# Mutating a minibinder against a Paraburkholderia immunity protein

The target is an immunity protein 30 domain-containing protein from Paraburkholderia.

Target sequence: MENLQNFIIKLTKTEILKAAKEDAIADWGDDIPITILLANIGKKTADHFEKFPADERIYIFNIIESAMIASDIDLKTPVATGLLEALYLRASSDAVRLKEIEQQLGNASREYLVEWRRWSE

Starting binder: MKLTKKELKKIIKKKVKELEKLIKKIPVKSAEEFDYIIEVYKSDDDDSIKKKKELIELLDKIIEEYKKLL

Here is the predicted structure of the unmutated complex.
């Protein structure tokens, strides 16, 4: 729980994702389900990918990769199932954006998404 | 007895939290369900009450299916 809250705090230091969190809480309330909050953040990361300054983009994706490398399953699981899956699904409507996002993802994040896509088979 | 949009949203939120607990126990593919949940929860058009009632029924079915995997 504390690691997941720190993860969210780190991401929302960027203005675009701070706005994404605030919009999600405005819609859902302060007791928003955590997976919904992470899914909204993932979708906004995809939607605004080109709008992030380059240093913020690197920062965001490094924070995501750090969560995916972590041994804390209470951090890794919701980041993977909430944020990463939503990010990929949202980005998949735009082949150029999806390619650029895949290039920005770290190895652990990419490996999760490769395996996740195979679950549908 | 008719439920308001606000009351339906509260029910959806409770069932989503129940679903979250199940997903932590089972590695399942859930992104398309969460996309639909978010879309319906935010909807405010003429059909939004009907859509929210239908979503509640869908969530009940999904929750029951995931419980069988435990």
């Amino acid at each position: 729980m504390e690691n997941l809250q720190n993860f969210i705090i780190k991401l929302t230091k960027t203005e675009i994702l701070k706005a994404a969190k605030e919009d999600a809480i405005a819609d859902w309330g302060d007791d928003i389900p955590i997976t919904i909050l992470l899914a909204n953040i993932g979708k906004k990361t995809a939607d605004h990918f080109e709008k992030f300054p380059a240093d913020e983009r690197i920062y965001i994706f490094n924070i995501i990769e750090s969560a995916m490398i972590a041994s804390d399953i209470d951090l890794k699981t919701p980041v993977a199932t909430g944020l990463l899956e939503a990010l990929y699904l949202r980005a998949s409507s735009d082949a150029v954006r999806l390619k650029e996002i895949e290039q920005q993802l770290g190895n652990a994040s990419r490996e999760y998404l490769v395996e996740w896509r195979r679950w549908s088979e | 007895m008719k439920l308001t949009k606000k009351e339906l949203k509260k029910i959806i939120k409770k069932k989503v939290k129940e679903l979250e607990k199940l997903i932590k126990k089972i590695p399942v593919k859930s992104a398309e369900e969460f996309d639909y949940i978010i879309e319906v929860y935010k909807s405010d058009d003429d059909d939004s009450i009907k859509k929210k009632k239908e979503l509640i029924e869908l969530l009940d079915k999904i929750i029951e299916e995931y419980k069988k995997l435990l």

Every structure and ranking here is a computer prediction, not a laboratory measurement.

## D35M

The first candidate carries D35M and ranks lower than the starting binder, our initial reference. D35, in the binder's second helix, forms a salt bridge with target K43 and touches target L89. Methionine reaches target K43, A86 and R90, but has no charge to pair with the lysine, and binder S30 also loses its backbone hydrogen bond to target E85. Beside these positive residues, an acid probably fits better than a hydrophobic chain.

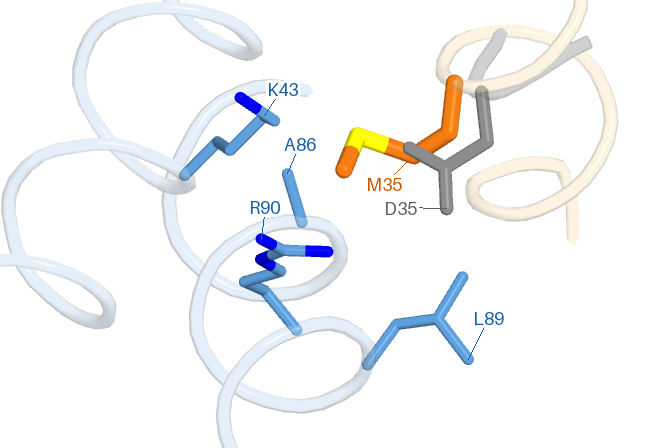
D35M near target K43, A86, L89 and R90, with the old side chain in gray, the new one in orange and target residues in blue. Throughout, dashed lines are the polar contacts of just the one model drawn; the text goes by what most predictions agree on, which may be fewer bonds.

## I38Q

With I38Q, the ranking is essentially unchanged, and the reference stays. In the binder's second helix, I38 rests against target I36. Glutamine keeps that contact, reaches target W28 and hydrogen-bonds to target N40. The gains may be offset by the cost of pulling a polar group away from water.

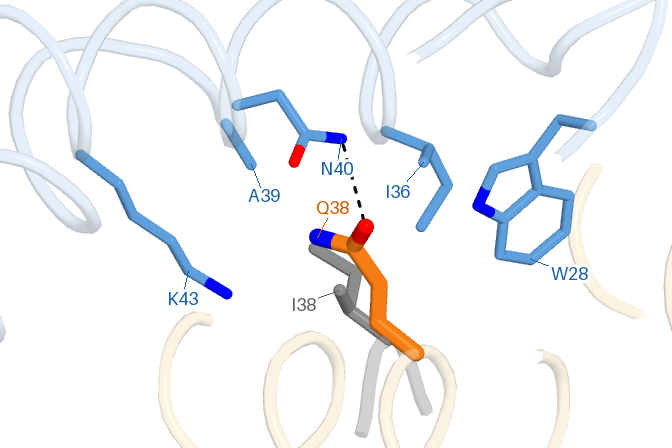
I38Q with target W28, I36, A39, N40 and K43.

## A31P

A31P ranks lower than the reference. Binder A31, at the start of the second helix, touches target E85 and hydrogen-bonds to it through the backbone. Proline has no backbone NH to donate and only grazes E85.

Binder D35 and I38 pick up contacts, but K29, S30 and E32 lose theirs with target W116, E85 and L89, respectively. The rigid ring seems to unsettle its neighbors.

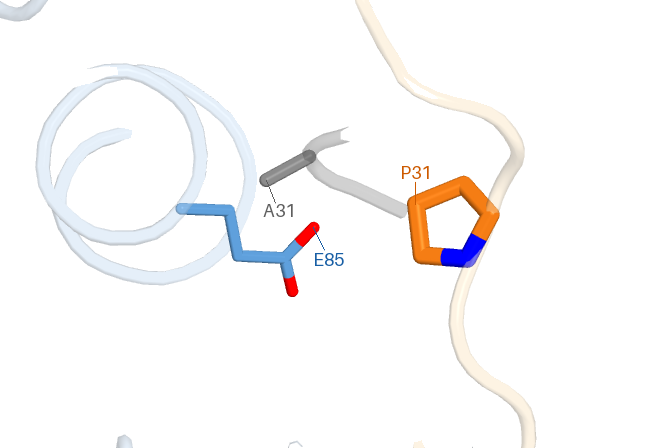
A31P beside target E85, with the old binder laid onto the new pose.

## S30Y

Mutating S30 to tyrosine, S30Y, gives a lower-ranked candidate. This position, in the loop between the binder's first two helices, keeps its backbone hydrogen bond to target E85. The new ring leans on target T81, while binder I23 loses touch with that same residue. The extra bulk may simply displace an existing contact.

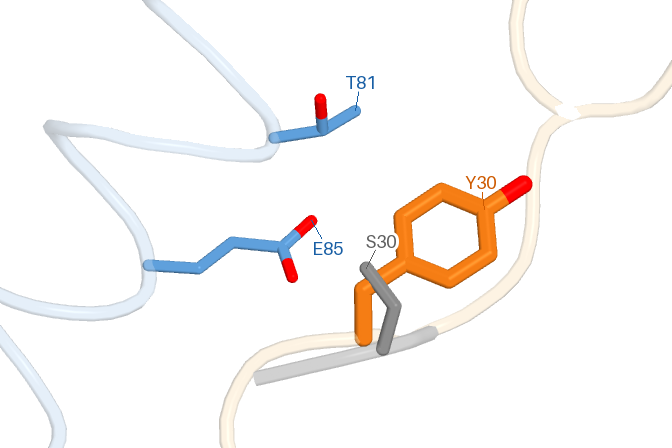
S30Y with target T81 and E85.

## K17F

K17F ranks higher and becomes the reference. In the binder's first helix, K17 forms a salt bridge with target D31, hydrogen-bonds to its backbone and lies against target P33. Phenylalanine keeps only the proline contact. Elsewhere, binder I23 parts from target T81, S30 loses its bond to target E85, and K42 no longer rests against target D27.

A tally of contacts would not explain this result. Aromatic rings often stack well on proline, and that may be worth more than an exposed salt bridge, especially as binder K13 also pairs with target D31.

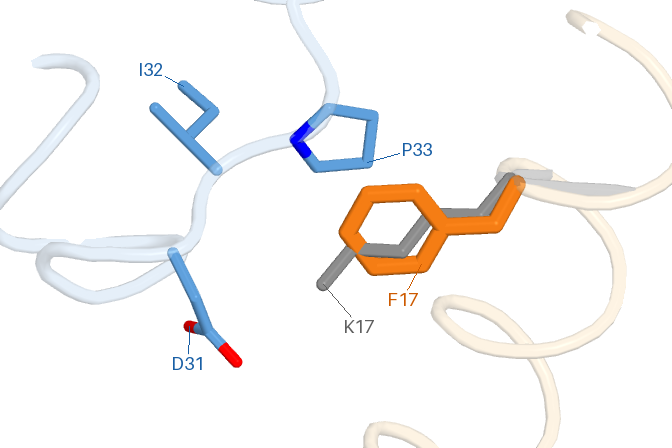
K17F beside target D31, I32 and P33.

## E20Y

On the K17F reference, E20Y ranks far lower. E20, in the binder's first helix, touches target P33 and T35 and hydrogen-bonds to the backbone of target I34 and T35, as well as to the T35 side chain. With tyrosine, the prediction cannot place the binder reliably, so there are no new contacts to interpret. A compact carboxylate can accept several hydrogen bonds at once, an arrangement that tyrosine probably cannot reproduce.

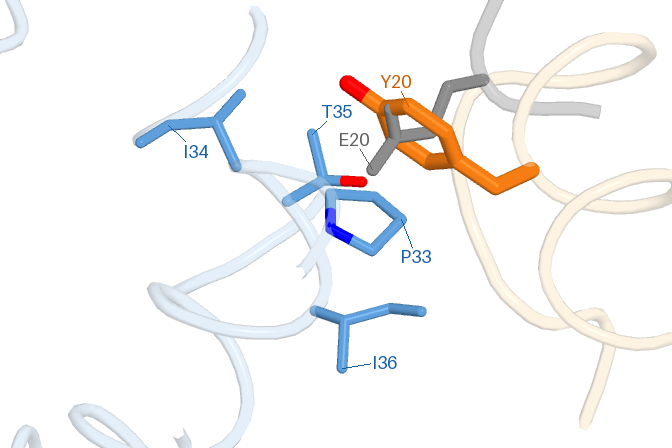
E20Y with target P33, I34, T35 and I36.

## K24Q/Y41H

The pair K24Q/Y41H lifts the ranking, and both mutations join K17F in the reference. Binder K24, in the first helix, only brushes target D74 and T77, whereas glutamine settles against T77. In the second helix, Y41 touches target W28, and histidine keeps that contact while adding a hydrogen bond to target D27. Binder K9 also gains a salt bridge to D27, and E20 loses contact with target P33.

A smaller ring that can donate a hydrogen bond plausibly suits a spot between a tryptophan and an acid. Neither mutation is tested alone, though, so the credit belongs to the pair.

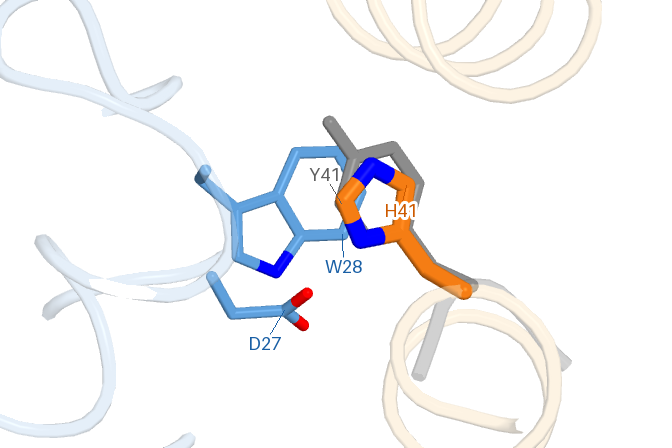
Y41H beside target D27 and W28.

## E20L/I38V

E20L/I38V ranks far below the new reference. Leucine at binder position 20 still touches target T35, but cannot make the glutamate's hydrogen bonds. Valine at position 38 retains target I36 and loses N40, and binder A31 comes away from target L89. Given E20Y, the missing hydrogen bonds are the likelier cause, although the valine may contribute.

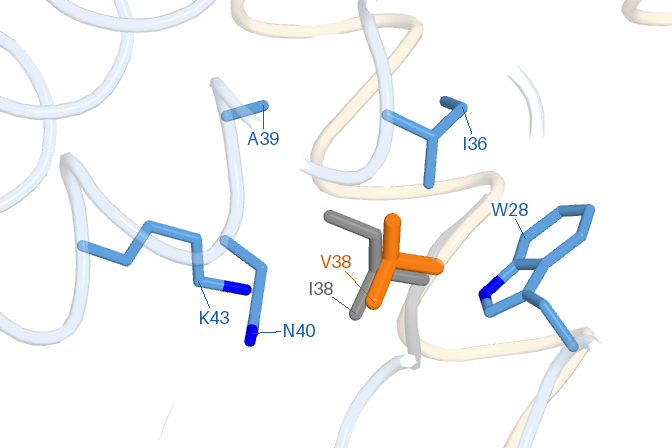
I38V with target W28, I36, A39, N40 and K43.

## A31P on the K17F/K24Q/Y41H reference

In this background, A31P ranks far lower. The binder's alanine sits against target E85 and L89, but the proline meets target W119 instead as the binder slides. Binder P27, K29 and E32 lose target W119, W116 and L89, respectively, while K13 and E20 add contacts with target D31 and P33.

This reference shows no hydrogen bond from A31, so the missing NH is unlikely to be the whole story. Proline's shape and stiffness may be what dislodges this stretch.

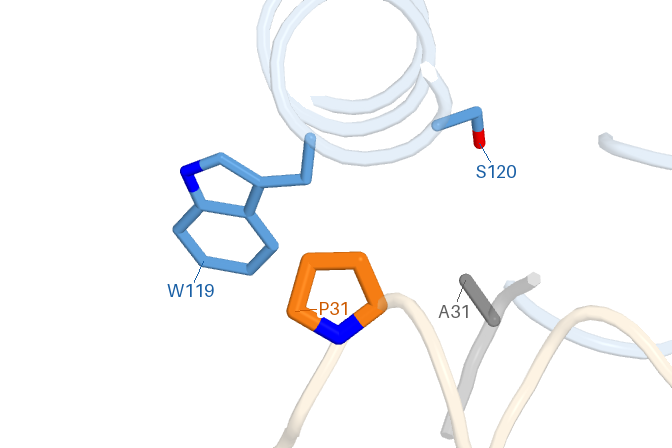
A31P near target W119 and S120, with the old binder laid onto the new pose.

## S30Q

The S30Q candidate comes in lower than the reference. The binder's loop serine now only skims target E85, and glutamine makes similarly faint contact with target T81 and E85. Binder E20 regains target P33. These changes do not explain the drop, though together with S30Y they suggest that the loop prefers a small residue here.

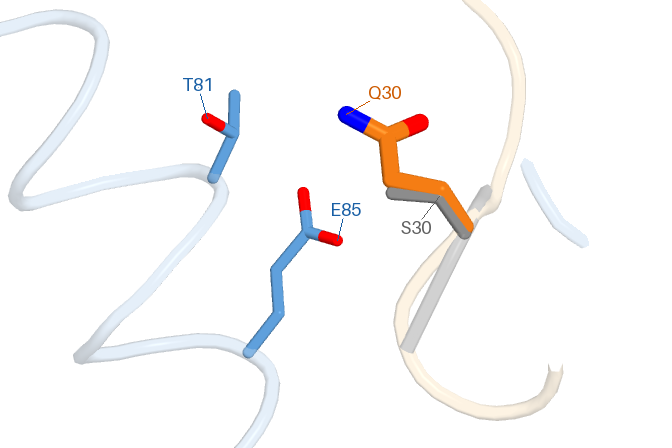
S30Q beside target T81 and E85.

## K29E/I37M

Combining K29E with I37M sends the ranking far lower. K29, in the binder's loop, lies along target W116, R117 and S120, while I37 in the second helix touches target W28. The candidate docks in another way, with the glutamate making no lasting contact and the methionine meeting target T35 and T81. Lysine's long chain may suit the tryptophan surface better than a shorter acid does, but either mutation could be responsible.

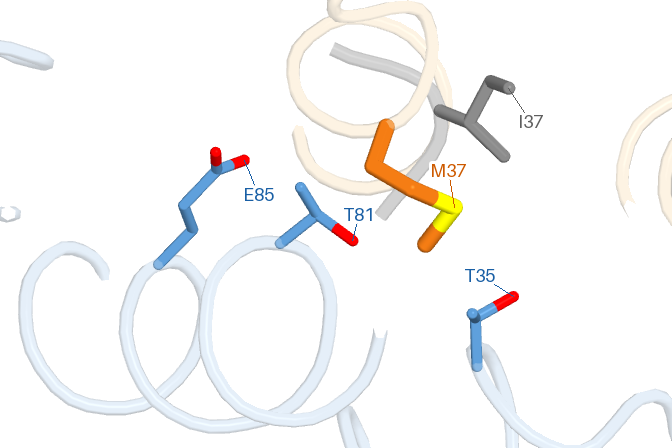
I37M with target T35, T81 and E85, with the old binder laid onto the new pose.

## A31P/L69Y

A31P/L69Y also ranks far lower. Binder position 69, in the third helix, has no consistent contact with the target as either leucine or tyrosine. P31 gives up the alanine's contacts with target E85 and L89, the binder moves, and its P27 and E32 lose target W119 and L89. This resembles A31P alone, so the proline is probably enough to account for the drop.

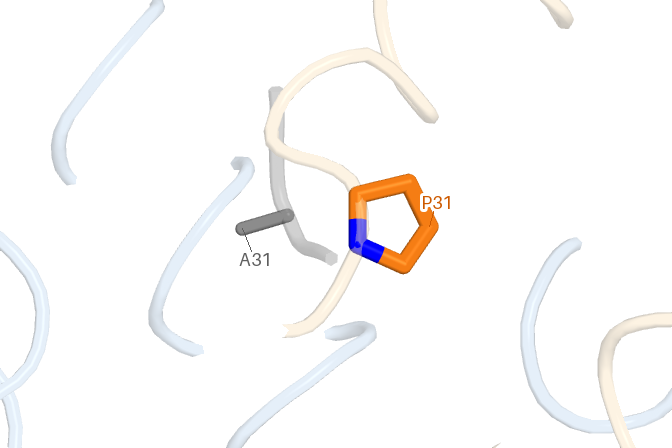
A31P with the old binder laid onto the new pose and no target residue close enough to be drawn.

## V28P/S30Q

With V28P/S30Q in the binder's loop, the candidate falls far down the ranking. V28 has no regular partner on the target, but P28 meets target I73 in a different docking arrangement. Q30 loses even the serine's light contact with target E85. S30Q alone costs less, which suggests that proline adds to the damage, perhaps by reshaping the loop.

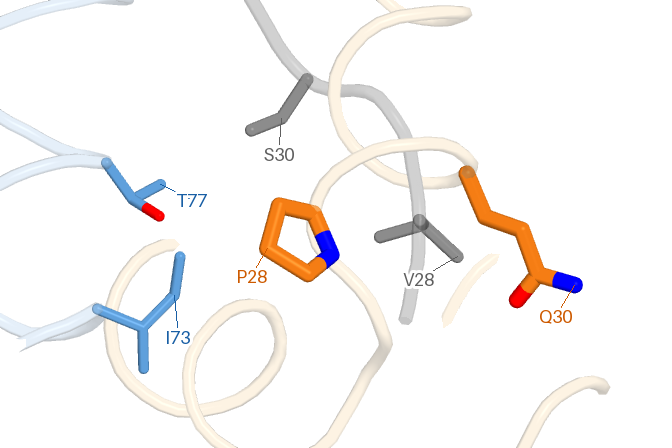
V28P/S30Q near target I73 and T77, with the old binder laid onto the new pose.

## A31P/E32V

A31P/E32V ranks far lower than the reference. Both original residues, early in the binder's second helix, touch target L89, and A31 also touches E85. In the displaced binder, proline just grazes target W119 and valine stays off the target. Binder P27 and K29 lose target W119 and W116. Valine does not rescue the proline, and its own effect is unclear.

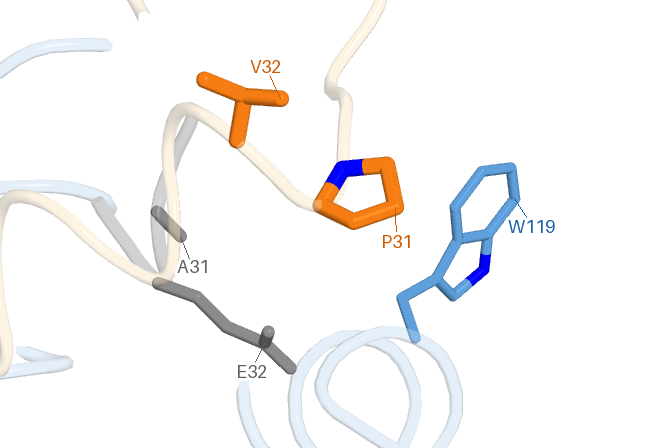
A31P/E32V near target W119, with the old binder laid onto the new pose.

## I38F/E39D

The ranking drops far lower with I38F/E39D, and no trustworthy binding arrangement emerges. In the reference's second helix, I38 fits against target I36 and N40, while E39 does not engage the target. Phenylalanine may be too bulky where glutamine was tolerated, and aspartate is less favorable in a helix than glutamate. This candidate cannot separate the two effects.

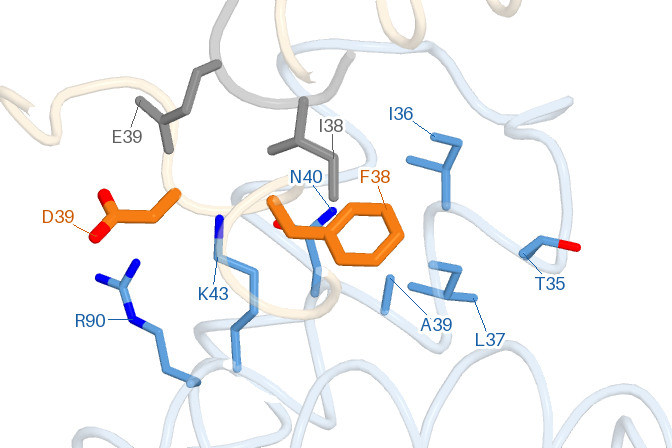
I38F/E39D laid onto the reference's pose, near target residues including I36, A39, N40 and K43.

## K29Q/I37W

K29Q/I37W ranks far lower, with the binder's placement too uncertain to read contacts from. The mutations replace the loop lysine that lies along target W116, R117 and S120, and the helix isoleucine that touches target W28. A shorter chain at 29 or a large ring at 37 could each spoil the fit. As with K29E/I37M, the cause cannot be assigned to one position.

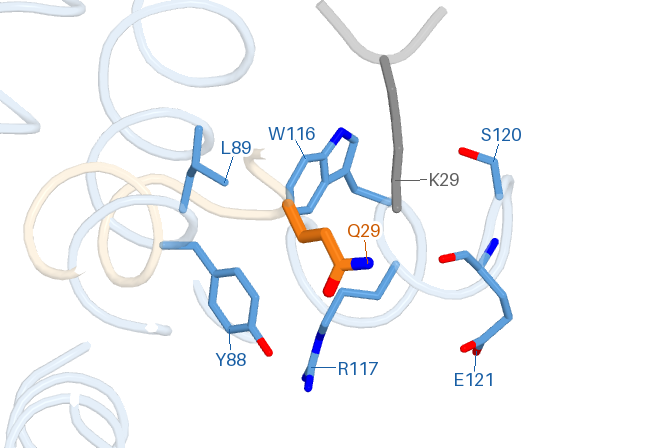
K29Q laid onto the reference's pose, near target residues including W116, R117 and S120.

## The resulting design

The best design carries K17F/K24Q/Y41H. It ranks far higher than the starting binder, and its interface is predicted with confidence.

Final sequence: MKLTKKELKKIIKKKVFELEKLIQKIPVKSAEEFDYIIEVHKSDDDDSIKKKKELIELLDKIIEEYKKLL

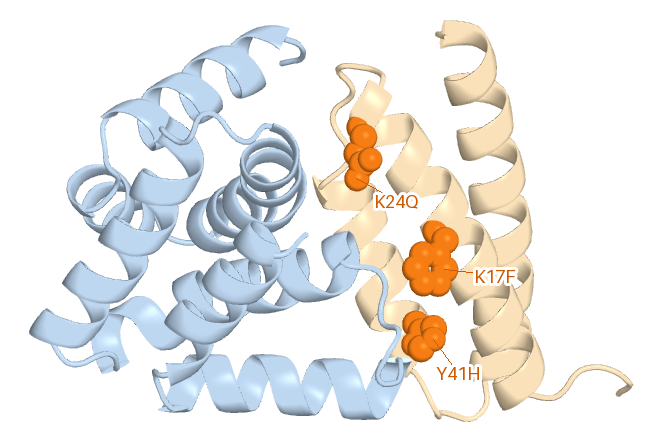
The whole final complex, with the target in pale blue, the binder in pale orange and the side chains that differ from the start as orange spheres.

## What this target wants from a binder

Along the binder's first helix, the predictions favor an aromatic ring at 17 against target P33 and a glutamate at 20 to hydrogen-bond with target I34 and T35. Binder V16 supplies hydrophobic contact with target P33 and I36, while K9 and K13 pair with target D27 and D31. Q24 against target T77 and the second helix's H41 beside target D27 and W28 are favored as a pair.

In the second helix, the predictions favor an acid at 35 facing target K43 and a medium-sized side chain at 38, either isoleucine or glutamine, against target I36. Binder F34 covers target T35 and I36, and I37 touches target W28.

The loop and the start of that helix appear sensitive to shape. The favored arrangement has binder P27 against target W119, K29 along target W116, a small serine at 30, and A31 and E32 against target L89.

The clearest things to avoid in these predictions are proline at binder position 31, loss of the acid at 20 or 35, and larger residues at 30. Proline at 28, changes at 29 and 37, and phenylalanine at 38 also warrant caution, though each appears only alongside another mutation.